# Editing a minibinder against a bacterial acyl-CoA thioesterase

Target, a bacterial acyl-CoA thioesterase: MGALTNTRRVRIEWGDCDPMGIVFFPRYLAMFDASTHYLFERALGLNKYRAMQAYDFAGMPLVDVRARFLLPSRFGDDVDIESNIGEFRRSSFVVEHRLRKGDALAVECFETRVWIRRNPDQPNEMQSQPVPDDVKAKFEVS

Starting minibinder, 64 residues: GFGFEEALEEVDERLDEIKNGARELMRDGFDPDNVDVVVERAYDPDDDALDLRISFQPRKGRRR

The site on the target combined a strand running from V63 to F69, a hydrophobic patch around F24, F25, P26 and L29, and a loop carrying L70, L71 and P72. The binder's second strand paired with the target strand, its helix lay across the patch, and its N-terminal phenylalanines reached the loop. All structures and effects on binding here are computed, so they are plausible estimates rather than measurements.

## The helix and the paired strand

Design 1, the G21->A variant, was thought to leave the binder better able to bind the target. Glycine in the binder helix had only grazed target P26, whereas alanine rested against its ring. The methyl group probably filled a small gap, and alanine also favors a helix more than glycine does. This became the parent sequence.

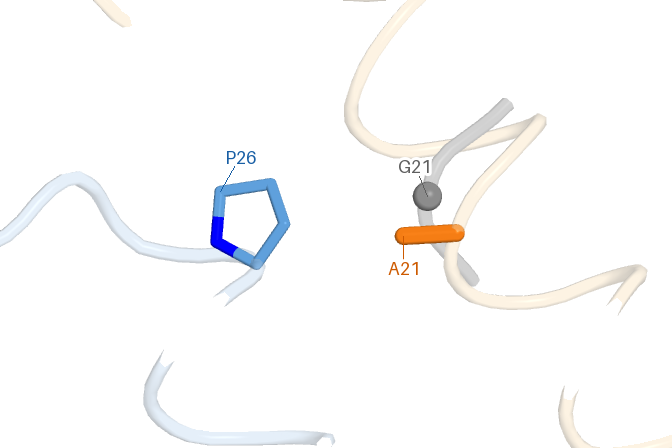
G21->A beside target P26, with the old side chain gray, the new one orange and target residues blue. Throughout, dashed lines are the polar contacts of just the one model drawn; the discussion ignores those that don't recur across predictions.

Adding L25->G, D28->W and L50->V in design 2 was predicted to make binding much weaker, and the edits were dropped. In the parent sequence, helix residue L25 lay against target L29, D33 and L62, loop residue D28 formed a salt bridge with target K48, and strand residue L50 paired with target F69. The variant could not be placed reliably, so its contacts were unknown. Removing both a hydrophobic side chain and a charge pair was a plausible cause.

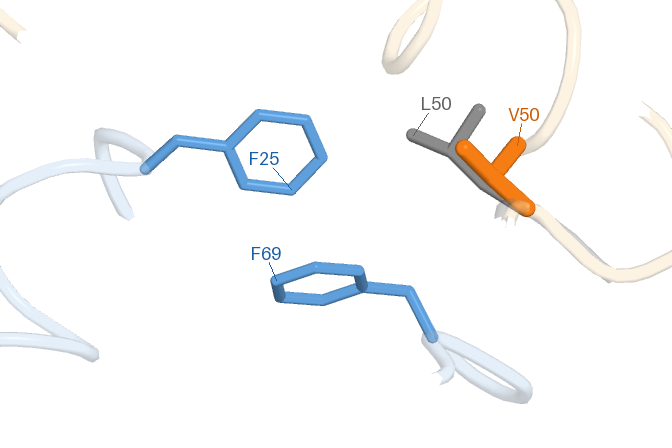
L50->V with target F25 and F69.

In design 3, L25->Y, L50->E and D51->Y were expected to lower affinity sharply, and were not kept. Binder Y25 met target A30 in place of the leucine's partners. On the binder strand, E50 lost the backbone hydrogen bond and packing with target F69, while Y51 traded a salt bridge with target R68 for contact with R66. Binder F4 also left the target loop, suggesting a wider disturbance that could not be assigned to one edit.

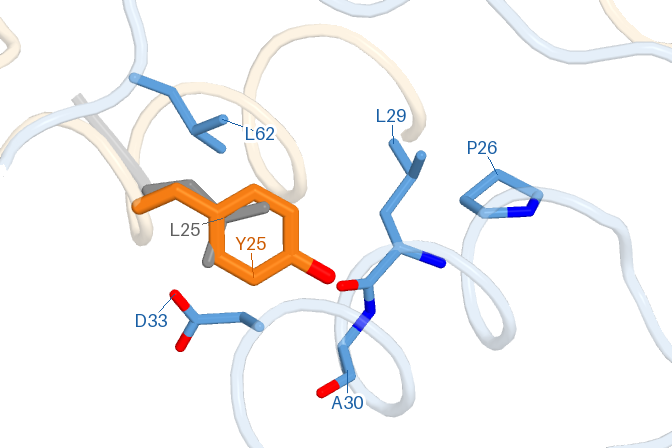
L25->Y with target P26, L29, A30, D33 and L62.

Design 4, the I18->W and F56->M form, was predicted to perform worse than the parent sequence and was set aside. On the helix, W18 reached target F25, P26 and L29, where isoleucine had touched P26. On the strand, M56 made a backbone hydrogen bond with target V63 but lost the phenylalanine's packing against L62 and V63. A flexible methionine may have replaced the ring poorly, or tryptophan may have crowded the patch.

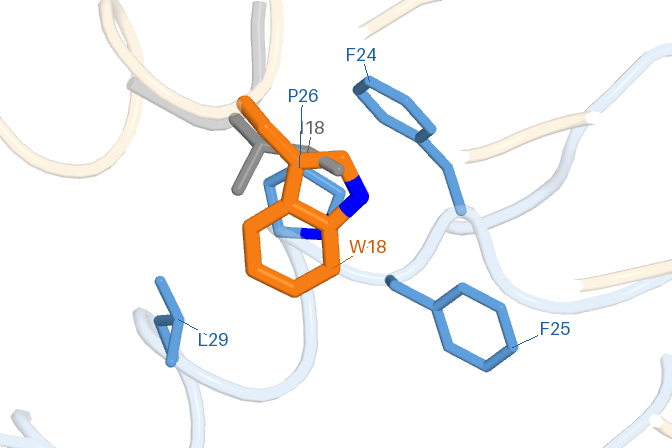
I18->W with target F24, F25, P26 and L29.

With V11->A engineered into design 5, the target was expected to find the binder a looser partner, so the parent sequence stayed. Neither side chain at this helix position held a steady target contact in this comparison. Elsewhere, binder F4 slipped off target L71 and P72, and binder D51 stopped packing against target R68, so the effect may have been indirect.

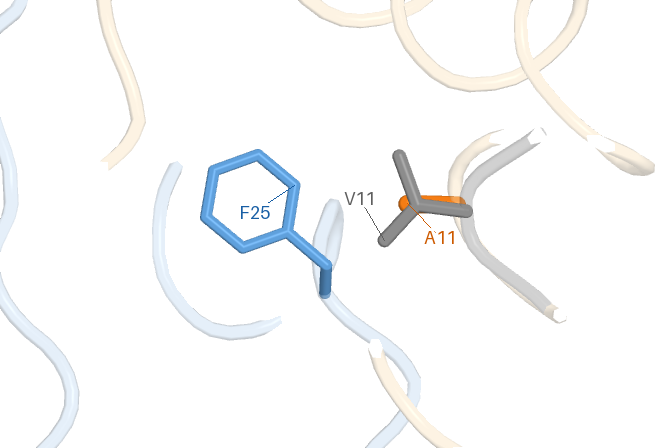
V11->A with target F25.

Design 6, carrying I18->E and L52->Y, was thought to leave the binder far less able to bind, and was discarded. Binder I18 had covered target P26, while binder L52 had hydrogen-bonded to the backbone of target A67 and leaned on F69. No dependable model of the new complex emerged. A carboxylate and a larger, hydroxyl-bearing ring may both have been hard to accommodate on these nonpolar surfaces.

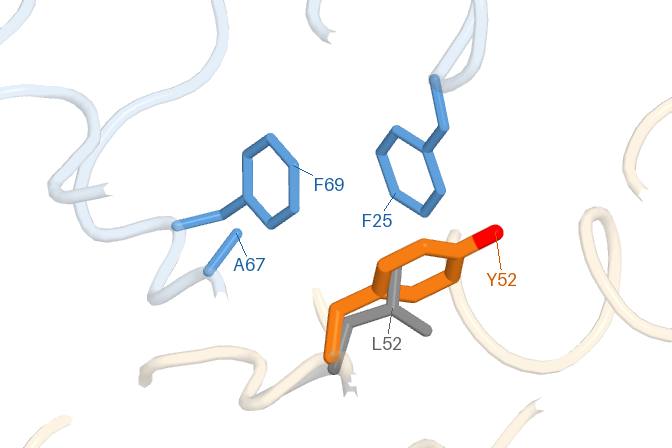
L52->Y with target F25, A67 and F69.

## The strand's charged face and the helix

Adding E9->K, N20->D and R53->H in design 7 was predicted to make binding about the same, and the parent sequence was retained. Neither helix position engaged the target before or after. On the binder strand, H53 replaced a salt bridge to target D64 with a hydrogen bond and stayed against target R66, without arginine's like charge. Any relief may have been offset by binder F4 losing target F69, L70 and L71.

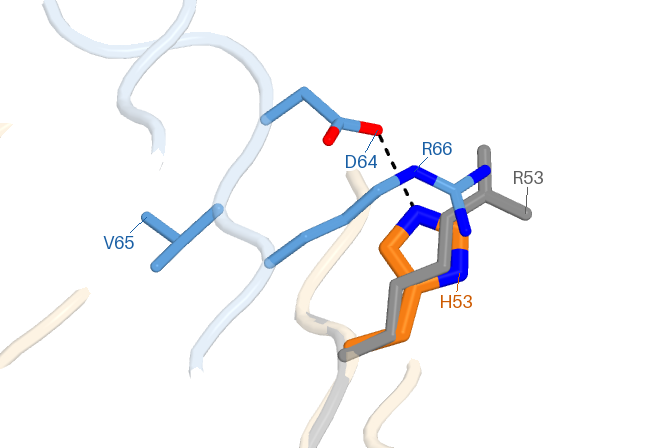
R53->H with target D64, V65 and R66.

In design 8, D47->E was expected to leave affinity essentially intact, and was not carried forward. The aspartate in the binder loop had formed a salt bridge with target R68, which the longer glutamate only brushed. Binder F30 gained contact with target I116, perhaps compensating.

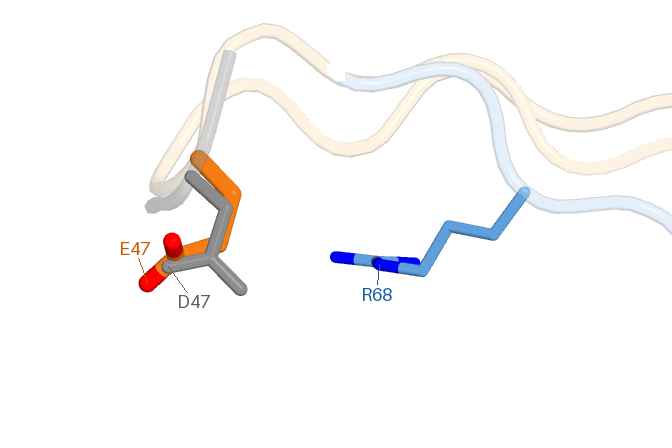
D47->E with target R68.

Design 9, the V11->F, R14->F and A22->Y form, was computed to perform far worse than the parent sequence and was dropped. All three helix rings found target partners: F11 met F25, F14 took over arginine's contact with F24, and Y22 reached L29, L62 and V65, where alanine had scarcely met L29. However, binder I54 lost target L29, and binder F4 lost target L71 and P72. The added bulk may have displaced existing packing.

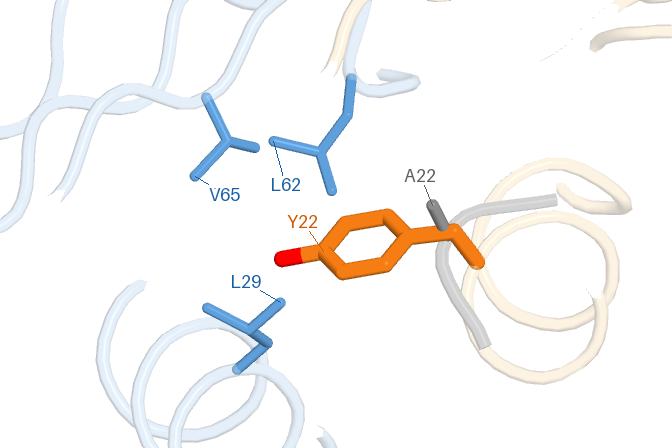
A22->Y with target L29, L62 and V65.

With V11->A and R53->H built into design 10, the target was expected to find the binder a tighter partner. Binder position 11 still lacked a steady contact, while H53 again hydrogen-bonded to target D64 and lay against R66, plausibly easing repulsion. Binder L25 gained a backbone hydrogen bond with target L62, and binder D28 engaged target M60 and P61. Neither edit had brought a gain in its earlier setting, so the benefit appeared to depend on context. The pair entered the parent sequence.

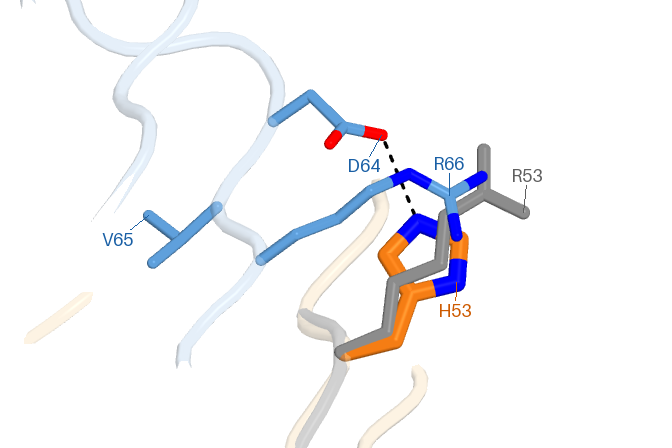
R53->H beside target D64, V65 and R66.

Design 11, carrying G3->T, R27->H and D47->E, was thought to leave the binder better able to bind, and became the parent sequence. Binder positions 3, near the N-terminus, and 27, in the helix, had no lasting target contacts before or after. This time E47 kept the salt bridge with target R68. Binder F2, A7 and I18 gained packing against target I22, F25 and F24 respectively, although binder F30 lost some. The helix may have settled more snugly, but no edit could be credited alone.

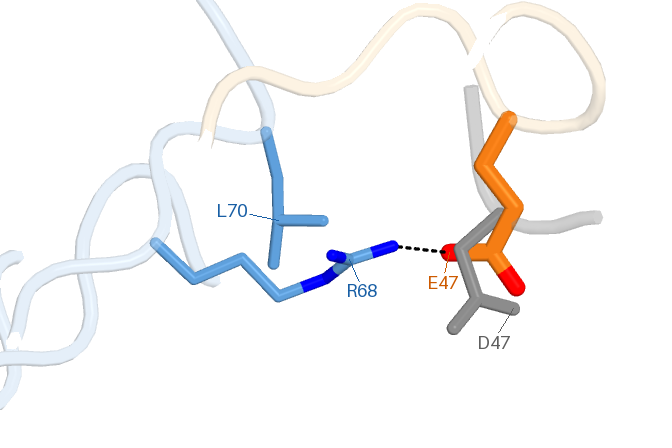
D47->E with target R68 and L70.

## The N-terminal end and the target loop

Adding F2->K and D51->H in design 12 was predicted to make binding much weaker, and neither was kept. Binder F2 had rested on target I22 and P72. Lysine retained I22 and formed a salt bridge with target D18, but both it and binder F4 were now off P72. Binder H51 touched target R68 without the aspartate's salt bridge. The new charge pair apparently did not repay these losses.

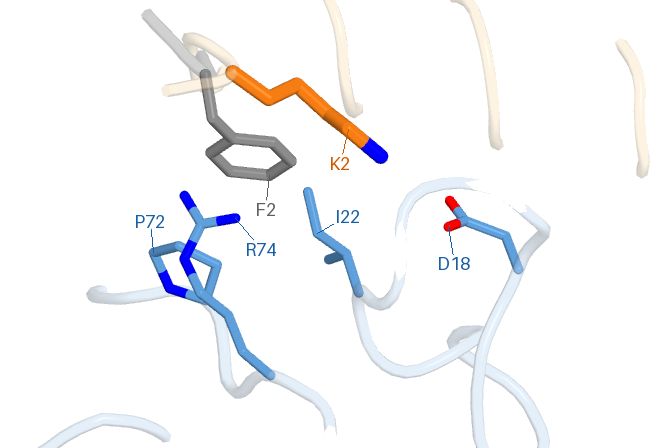
F2->K with target D18, I22, P72 and R74.

In design 13, E5->K and E9->K were expected to raise affinity, and both joined the parent sequence. Neither helix position made a steady target contact before or after, so the contacts did not explain the gain. One possibility was that lysines eased repulsion within the binder's very acidic helix.

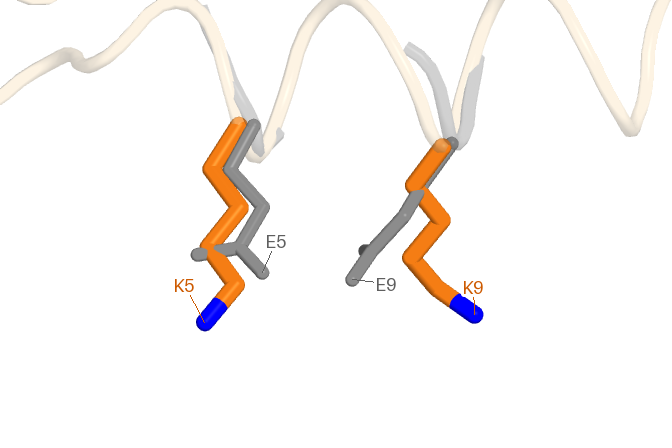
E5->K and E9->K, with no target residue close enough to be drawn.

Design 14, the F2->G and F56->V form, was predicted to perform far worse than the parent sequence and was discarded. Binder G2 made a backbone hydrogen bond to target R74 but gave up the ring's contacts with target I22 and P72. Binder V56 hardly reached target V63, where phenylalanine had packed, and binder D28 lost its salt bridge with target K48. Stripping hydrophobic surface from both ends of the interface was the likely cost.

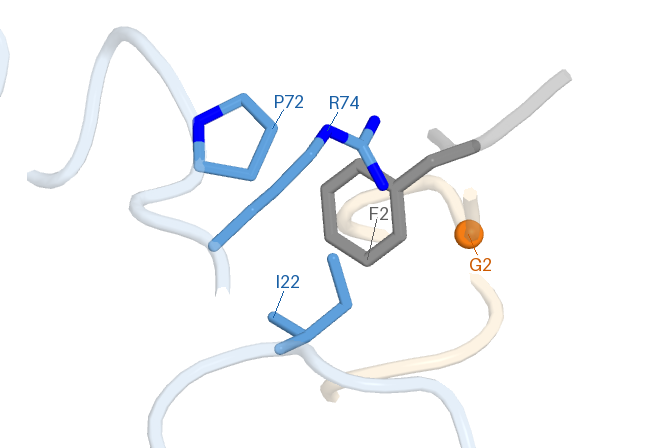
F2->G with target I22, P72 and R74.

With F4->H, L52->F and I54->L engineered into design 15, the target was expected to find the binder a looser partner, so the edits were dropped. Binder F4 had spanned target F69 through P72, but the smaller, more polar histidine held only L70, through packing and a hydrogen bond. Binder F52 kept the leucine's contacts, and L54 shifted from target L29 to F25 with its strand pairing intact. Binder F2 also lost its packing, suggesting that the N-terminal end had loosened.

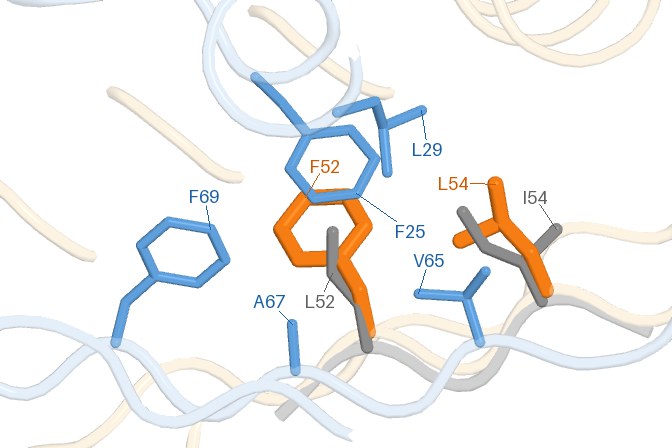
L52->F and I54->L with target F25, L29, V65, A67 and F69.

Design 16, the F4->W variant, was thought to leave the binder about as able to bind as before, and the parent sequence stood. Tryptophan preserved the packing on target F69 through P72, reached target F25 and hydrogen-bonded to the backbone of F69 and L70. Binder A7 and L52 meanwhile lost target F25, so the larger ring may simply have redistributed the packing.

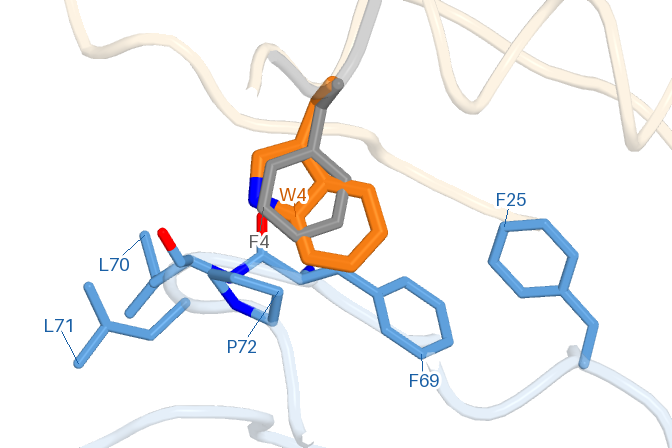
F4->W with target F25, F69, L70, L71 and P72.

Adding F4->Y and E17->Y in design 17 was predicted to make binding weaker, and neither was kept. Binder Y4 retained the phenylalanine's contacts and added a hydrogen bond to the backbone of target L71. In the helix, Y17 lay on target F24 as glutamate had. These local contacts did not explain the decline, though binder L25 losing its packing and backbone hydrogen bond with target L62 may have contributed.

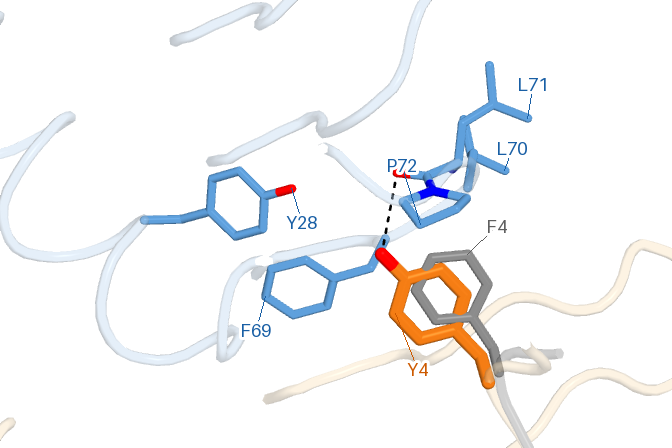
F4->Y with target Y28, F69, L70, L71 and P72.

## The whole interface

Design 13 was the best overall, with a confidently modelled interface and far better predicted binding than the start. It carried G3->T, E5->K, E9->K, V11->A, G21->A, R27->H, D47->E and R53->H.

Final sequence: GFTFKEALKEADERLDEIKNAARELMHDGFDPDNVDVVVERAYDPDEDALDLHISFQPRKGRRR

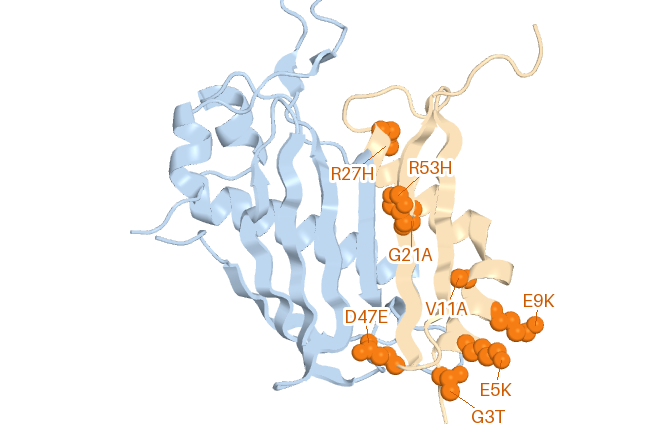
The final complex, with the target pale blue, the binder pale orange and side chains that differ from the start as orange spheres.

The predictions favored a binder strand with hydrophobic L50, L52 and I54 paired to target F69, A67 and V65. Acidic side chains at binder positions 44, 47 and 51 met target R68, and histidine at 53, in combination with A11, suited the neighboring opposite charges of target D64 and R66. Aromatic rings held both ends: binder F2 on target I22 and P72, phenylalanine or tryptophan at 4 on the target loop, and binder F56 on target V63.

Along the binder helix, the predictions favored modest nonpolar side chains, with A21 against target P26, I18 over the hydrophobic patch and L25 against target L29 and L62. They also favored lysines at 5 and 9 together, away from direct contact. They disfavored designs that crowded the helix with aromatics, put charge at binder positions 18 or 50, or replaced F2, L25 or F56, although each of these cautions came from edits made in combination.